On ribose-5-phosphate isomerase B, the binder covers a surface made largely of loops and helices. It takes in the N-terminal loop, a short acidic loop, and a proline-containing loop that leads into a helix near the C-terminus. The binder is a helical miniprotein of 90 residues. All structures and binding effects described here are inferred by computation, and none has been measured.

Target sequence: MADSCPVRVYLGADHAGFELKNHLVEHLREQGHEVTDVGPAEYDPADDYPAFCVEAARRVVADEGSLGIVIGGSGNGEQIAANKVPGARAGLAWSVETAKLTREHNHAQLIGVGARMHTTEQAVEIVEAFLATEPSPDERHGRRVRQLLDYERTGTPPALP

Starting binder: LPAFLREQVERAFGGGEGAARVLRELARDERFRRSLRRIAREARRSGWSARQLRRRLYRLAWDVYFRAESADADRFARFAIRELRRALRQ

Co-folded model of the target and the binder:
């Protein structure tokens, strides 16, 4: 029996992430996760990443306890797009370590992954590490996330020290 | 409210008026109740172990923490986070 709790996972990508997205959808379903493929459904070499990535983040925020993966060439634009959704926290993950840290320290509900930056096997390990890691109970990390949430809600920036 | 949640709140607040107030506050939160019902259905459907259930509840406790608007909700969430994380190490 697997050590990780099955989760609902939303995946979105652009054309650069299309093949990796499809691989991850199949792989994560085989592991027992409830996976929703946000798209694209078909390869389109001219597509734009924001629509799929924003939709993935919107669904994650609306679905308490779910997680998300947004995939492009480097993952940078995809992570940026996801972070435009109020309540979303998307980290860029380029290693198992950074995937764990953004989960543990930043309470990321999403990660961006670069399909051109990794072999398929490396990307799978990064995603598995993210999904398997729980946030740290350390108060300082939650406090910092609250500051981001308060800023989003009120428009009042956190006070400078 | 599920019996296990009532037990945790009573442990955290020592019973009495404080526990009763927190339970009423939690019971009025429709999003929290929906999350608990969903967790119960998923646990039953998938045959979750106690550890898997605790992991899911740990994630919910963090969601309560981030949405807490009262000192009692904040205190409950912090307690739940620490207890559930400790239990997950076992």
């Amino acid at each position: 029996m697997a050590d990780s709790c099955p989760v609902r996972v939303y995946l979105g990508a652009d054309h650069a992430g299309f093949e990796l997205k499809n691989h991850l959808v199949e792989h994560l379903r085989e592991q027992g996760h409830e996976v929703t493929d946000v798209g694209p459904a078909e390869y389109d070499p001219a597509d734009d990443y924001p629509a799929f990535c924003v939709e993935a983040a919107r669904r994650v925020v609306a679905d308490e306890g779910s997680l998300g993966i947004v995939i492009g060439g480097s993952g940078n634009g995809e992570q940026i797009a996801a972070n435009k959704v109020p309540g979303a926290r998307a980290g860029l993950a380029w290693s198992v370590e950074t995937a764990k840290l953004t989960r543990e320290h930043n309470h990321a509900q999403l990660i961006g992954v670069g399909a051109r930056m990794h072999t398929t096997e490396q990307a799978v390990e990064i995603v598995e590490a993210f999904l398997a890691t729980e946030p740290s109970p350390d108060e300082r990390h939650g406090r910092r996330v609250r500051q981001l949430l308060d800023y989003e809600r009120t428009g009042t920036p956190p006070a400078l020290p | 409210l599920p019996a296990f949640l009532r037990e945790q709140v009573e442990r955290a607040f020592g019973g009495g008026e404080g526990a009763a107030r927190v339970l009423r506050e939690l019971a009025r939160d429709e999003r929290f109740r929906r999350s608990l019902r969903r967790i119960a259905r998923e646990a039953r459907r998938s045959g979750w172990s106690a550890r898997q259930l605790r992991r899911r509840l740990y994630r919910l406790a963090w969601d309560v923490y981030f949405r807490a608007e009262s000192a009692d909700a904040d205190r409950f969430a912090r307690f739940a986070i620490r207890e559930l994380r400790r239990a997950l190490r076992q």

The first design makes the substitution I81Y in binder helix 5, where the isoleucine rests against target P137. Is the variant expected to bind more tightly than the starting design?

Prediction: No, less tightly. The variant cannot be placed reliably on the target, so its contacts are unknown. Tyrosine may be too bulky for the space beside the proline ring. I81 stays.

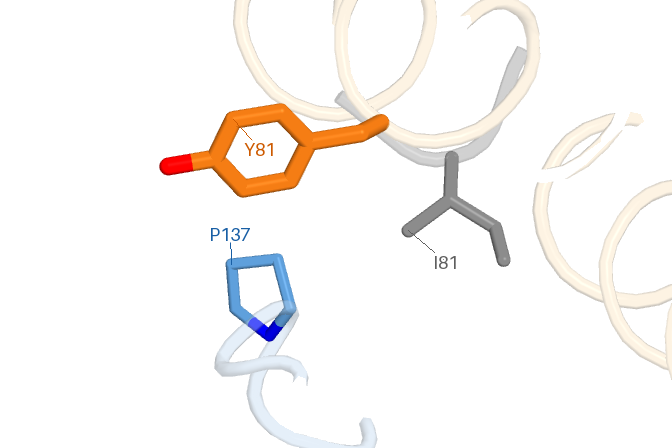
I81Y laid onto the earlier design's pose beside target P137, with the old side chain gray, the new one orange and the target residue blue. In every panel, a dashed line is a polar contact in that particular model; the text goes by what most predictions agree on, which may be fewer bonds.

R41E reverses a charge in binder helix 3, at a position with no lasting target contact. Which is predicted to bind more tightly, this variant or the starting design?

Prediction: The R41E variant, which becomes the best design so far. E41 makes no lasting contact either, and the links from binder S35 to target E64 and binder R45 to target E34 disappear, so the contacts do not explain the gain. Perhaps glutamate eases repulsion within this arginine-rich helix.

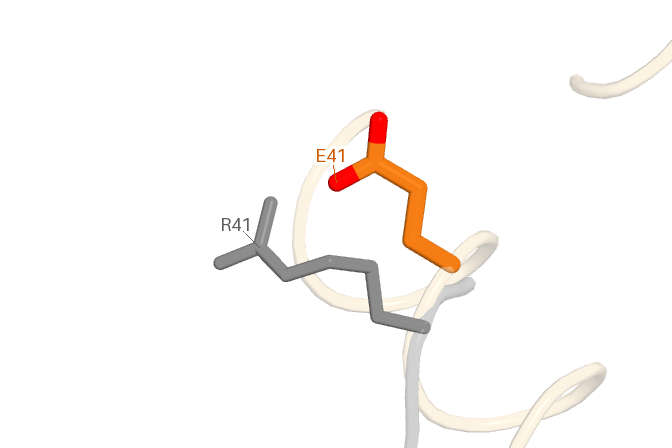
R41E, with no target residue near enough to be drawn.

R59D/F66L alters binder helix 4. R59 forms a salt bridge with target E134 while lying near target R103, and F66 nestles against target H107, G142, V145 and L149. Does the pair leave modelled binding unchanged?

Prediction: No, binding drops sharply, and the pair is discarded. No dependable pose emerges. Aspartate could repel target E134, and leucine may fill the phenylalanine's site poorly, but their effects cannot be separated.

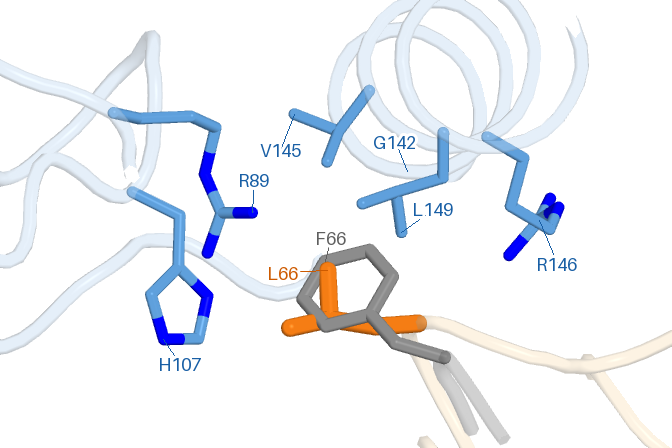
F66L among target R89, H107, G142, V145, R146 and L149.

Q52D/Y65D puts two aspartates into binder helix 4. Q52 hydrogen-bonds to the backbone of target S4, while Y65 lies against target G142 and R146. Is this an improvement in predicted binding?

Prediction: No, a large regression, and neither substitution is kept. How this variant would sit is uncertain. Aspartate may be too short to replace glutamine's hydrogen bond, and it lacks tyrosine's broad ring; either change could be responsible.

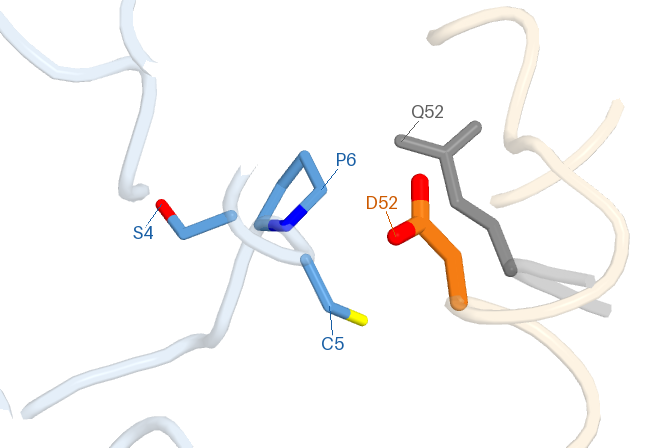
Q52D beside target S4, C5 and P6.

Q8L/R85D changes both ends of the binder. Q8, in helix 1, has no consistent target contact, and R85, in helix 5, leans on target P137. Gain, loss or no change?

Prediction: A large gain, and both substitutions join R41E in the best design so far. L8 has no consistent contact, and D85 still touches target P137. Elsewhere, binder R31 now meets target E64 and hydrogen-bonds to the backbone of target V61, while binder S35 regains its bond to E64. This suggests an indirect effect on how the helices settle, though neither substitution can be credited alone.

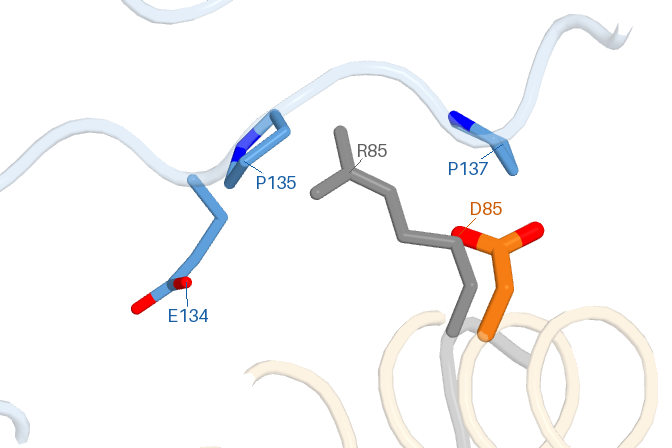
R85D near target E134, P135 and P137.

D63I replaces an aspartate in binder helix 4 that sits against target E64. Is it correct to say that the variant outperforms the best design so far in computed binding?

Prediction: Incorrect; it underperforms, and binder D63 stays. Isoleucine still touches target E64, which gains a salt bridge to binder R67 but loses contact with binder L60. A branched, nonpolar side chain may suit this charged neighbourhood poorly, even though it removes an acid from beside another acid.

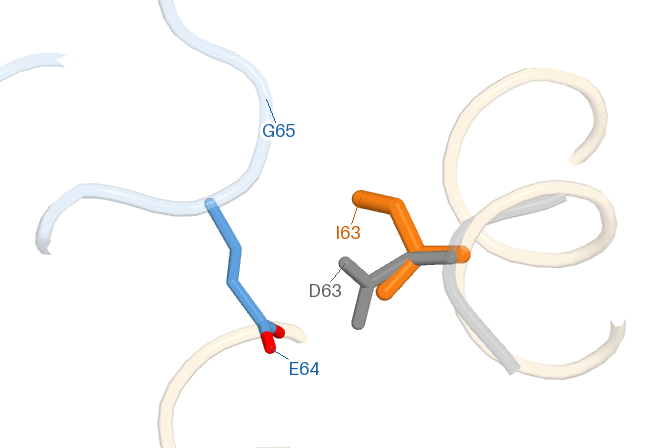
D63I next to target E64 and G65.

In R38A/F66R, the binder's helix 3 gives up an arginine that pairs with target D63 and lies against target R8. Helix 4 gives up the ring that meets target H107, G142, V145 and L149. Is tighter binding expected than with the best design so far?

Prediction: No, far weaker binding, so both are dropped. There is no trustworthy pose to inspect. Alanine cannot form the salt bridge, and arginine would bring charge to a largely nonpolar patch; either or both may matter.

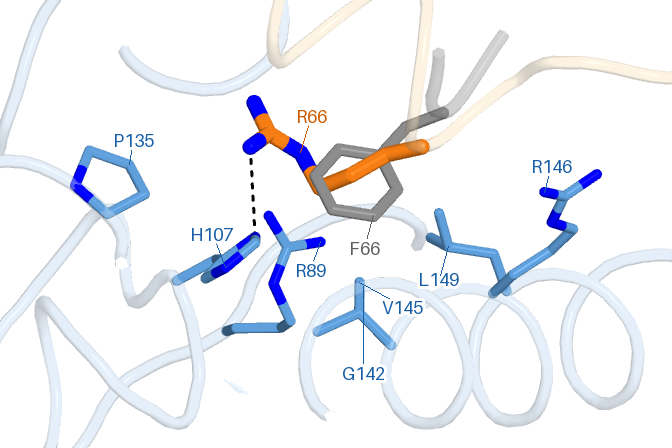
F66R with target H107, G142, V145, R146 and L149 among its neighbours.

L60E/R78W involves binder L60, in helix 4, which touches target E64, and binder R78, in helix 5, which forms a salt bridge with target E139 near target R146. Which is modelled to bind more tightly, the variant or the best design so far?

Prediction: The best design so far, by a wide margin. E60 puts negative charge beside target E64, which loses its contacts with binder R31 and S35 but gains binder R67 as a partner. W78 lies against target E139 without pairing with its charge. Both repulsion and the missing salt bridge are plausible causes.

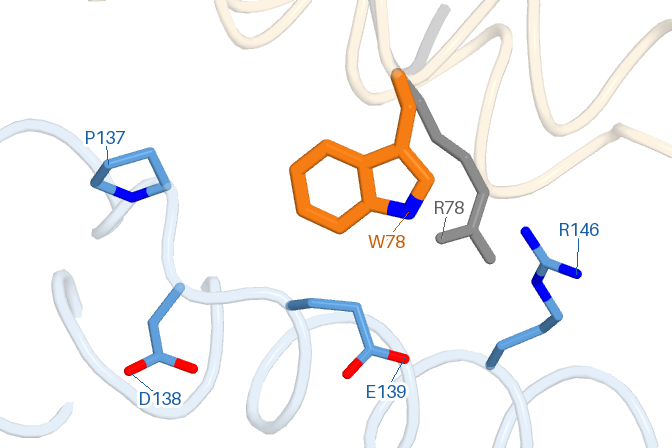
R78W beside target P137, D138, E139 and R146.

W48L shrinks a binder loop residue that rests on target C5. Does it leave predicted binding unchanged?

Prediction: No, binding goes down, and W48 is retained. Leucine has no stable hold on the target. Binder R55 now touches target C5, but binder L60 and D63 no longer rest on target E64. The large tryptophan ring probably provides reach toward the N-terminal loop that leucine lacks.

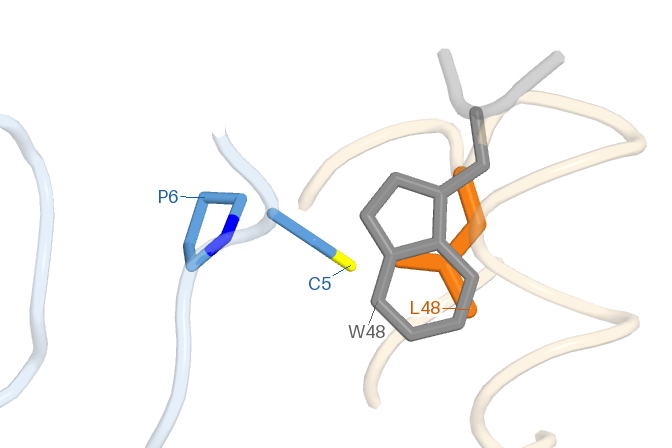
W48L near target C5 and P6.

W48D/I81V replaces that same tryptophan on target C5 and trims the binder isoleucine on target P137. Does the variant represent an improvement in computed binding?

Prediction: No, a steep regression, and the pair is set aside. D48 only grazes target P6, while V81 keeps the contact with target P137. Losing the tryptophan ring is a likely contributor, as with W48L, but a cost from the smaller valine cannot be excluded.

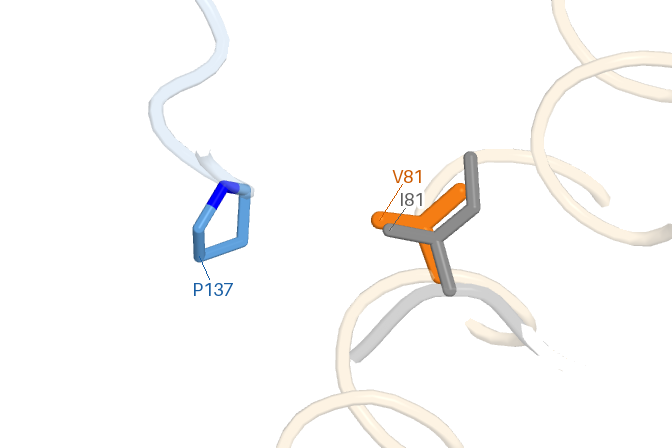
I81V against target P137.

R78K exchanges one positive side chain for another where binder helix 5 pairs with target E139, close to target R146. Gain, loss or no change?

Prediction: Essentially no change, so R78 remains. Lysine preserves the salt bridge and also lies against target E139, still near the like charge of target R146. A positive charge on a flexible side chain appears sufficient here.

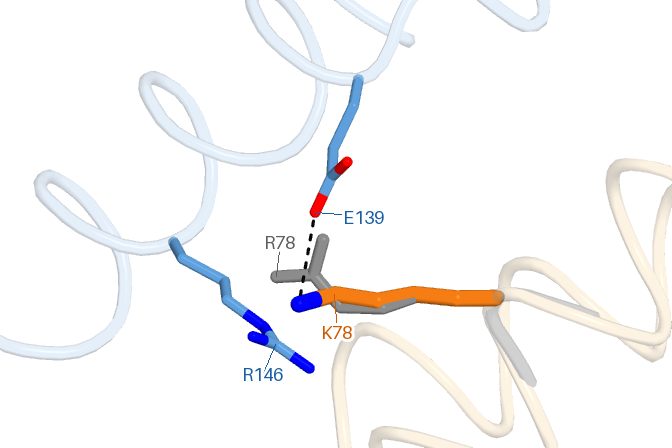
R78K with target E139 and R146.

A68G removes a methyl group from the binder loop after helix 4, where alanine only brushes target R146. Is it correct to expect this variant to outperform the best design so far?

Prediction: Incorrect; it falls far short, and A68 stays. Glycine brushes target R146 too, and binder R67 gains a salt bridge with target E64, so the contacts do not account for the loss. Glycine's flexibility may loosen the turn between helices 4 and 5.

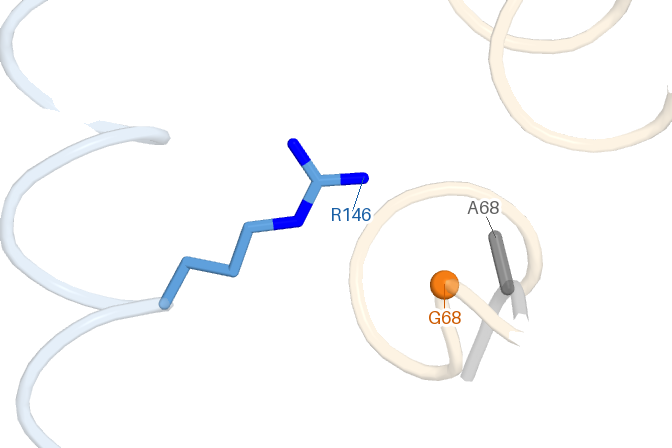
A68G near target R146.

F66Y adds a hydroxyl to the binder ring seated against target H107, G142, V145 and L149. Is the variant predicted to bind more tightly than the best design so far?

Prediction: No, less tightly, and F66 is kept. Tyrosine hydrogen-bonds to target H107 and contacts G142, V145, R146 and L149, while binder L60 loses touch with target E64. The new bond may not repay the cost of taking a hydroxyl out of water. A preference for a nonpolar aromatic ring would also fit the designs containing F66L and F66R, although each carried another substitution.

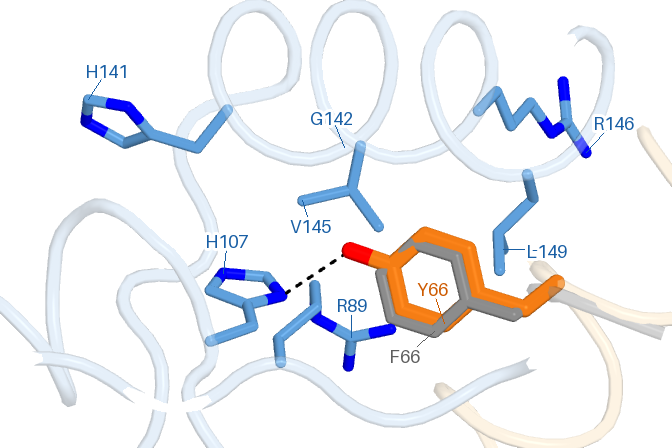
F66Y among target R89, H107, H141, G142, V145, R146 and L149.

Y58I/L60N changes binder helix 4, where Y58 lies on target P135 and hydrogen-bonds to its backbone, and L60 touches target E64. Between this variant and the best design so far, which has the tighter modelled binding?

Prediction: The best design so far, by a long way. The variant finds no convincing position on the target. Isoleucine cannot supply tyrosine's hydrogen bond, and asparagine offers less nonpolar surface and suits helices less well than leucine. Either could contribute.

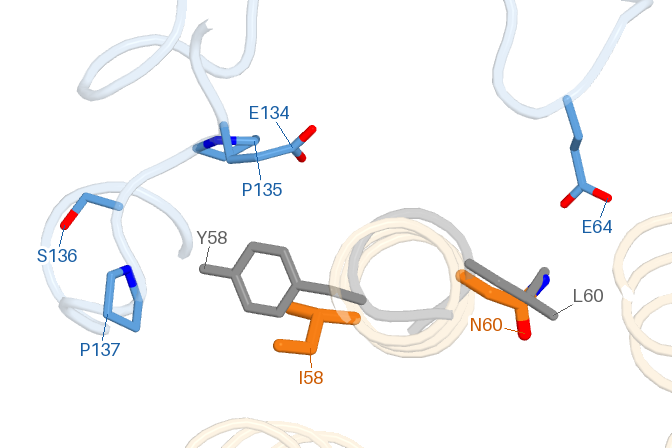
Y58I/L60N with target E64, E134, P135, S136 and P137.

D74E lengthens an acidic side chain in binder helix 5 that forms a salt bridge with target R146. Does it leave expected binding unchanged?

Prediction: Yes, about unchanged, and D74 stays. Glutamate keeps the salt bridge, and binder R78 is no longer close to target R146. The negative charge seems to matter more than the exact length.

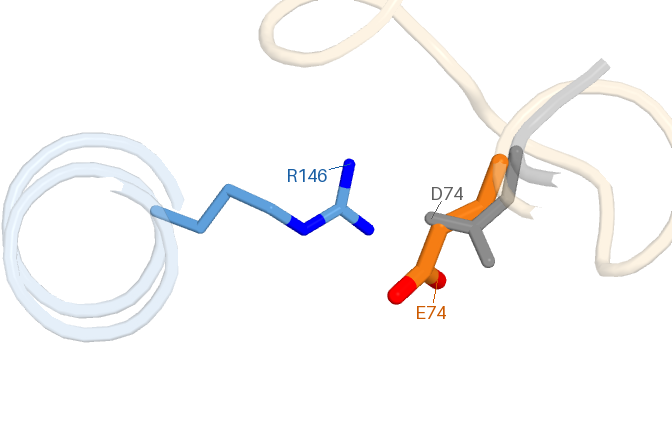
D74E beside target R146.

The best design overall carries Q8L/R41E/R85D. It is predicted to bind far better than the starting design, and its interface is modelled with confidence.

Final binder: LPAFLRELVERAFGGGEGAARVLRELARDERFRRSLRRIAEEARRSGWSARQLRRRLYRLAWDVYFRAESADADRFARFAIRELDRALRQ

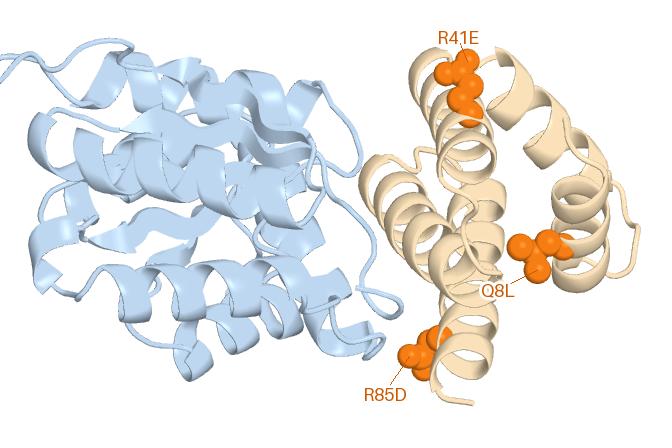
The whole final complex, with the target pale blue, the binder pale orange and the side chains of Q8L/R41E/R85D as orange spheres.

The predictions favor a binder that presents aromatic side chains along helix 4: Y58 on target P135, W62 on target H107, P137 and G142, Y65 on target G142 and R146, and F66 by target V145 and L149. Of these, only F66 is tested alone, and phenylalanine is preferred to tyrosine. On either side, they favor a large ring at binder position 48 for target C5 and a moderately sized nonpolar side chain at 81 for target P137.

Around these contacts, the favored design matches the target's charges. Binder position 74 takes either acid opposite target R146, and 78 takes arginine or lysine opposite target E139. Binder R55 and R59 pair with target E134, binder R38 pairs with target D63, and binder R31, S35, R56, L60 and D63 surround target E64. The predictions also favor E41, and L8 together with D85, although none adds a direct contact.

They disfavor glycine at binder position 68, isoleucine at 63, tyrosine at 81 and a smaller side chain at 48. With less certainty, because the evidence comes from paired substitutions, they also argue against removing the rings at 58 and 65 or placing acids at 59 and 60, opposite the target's glutamates.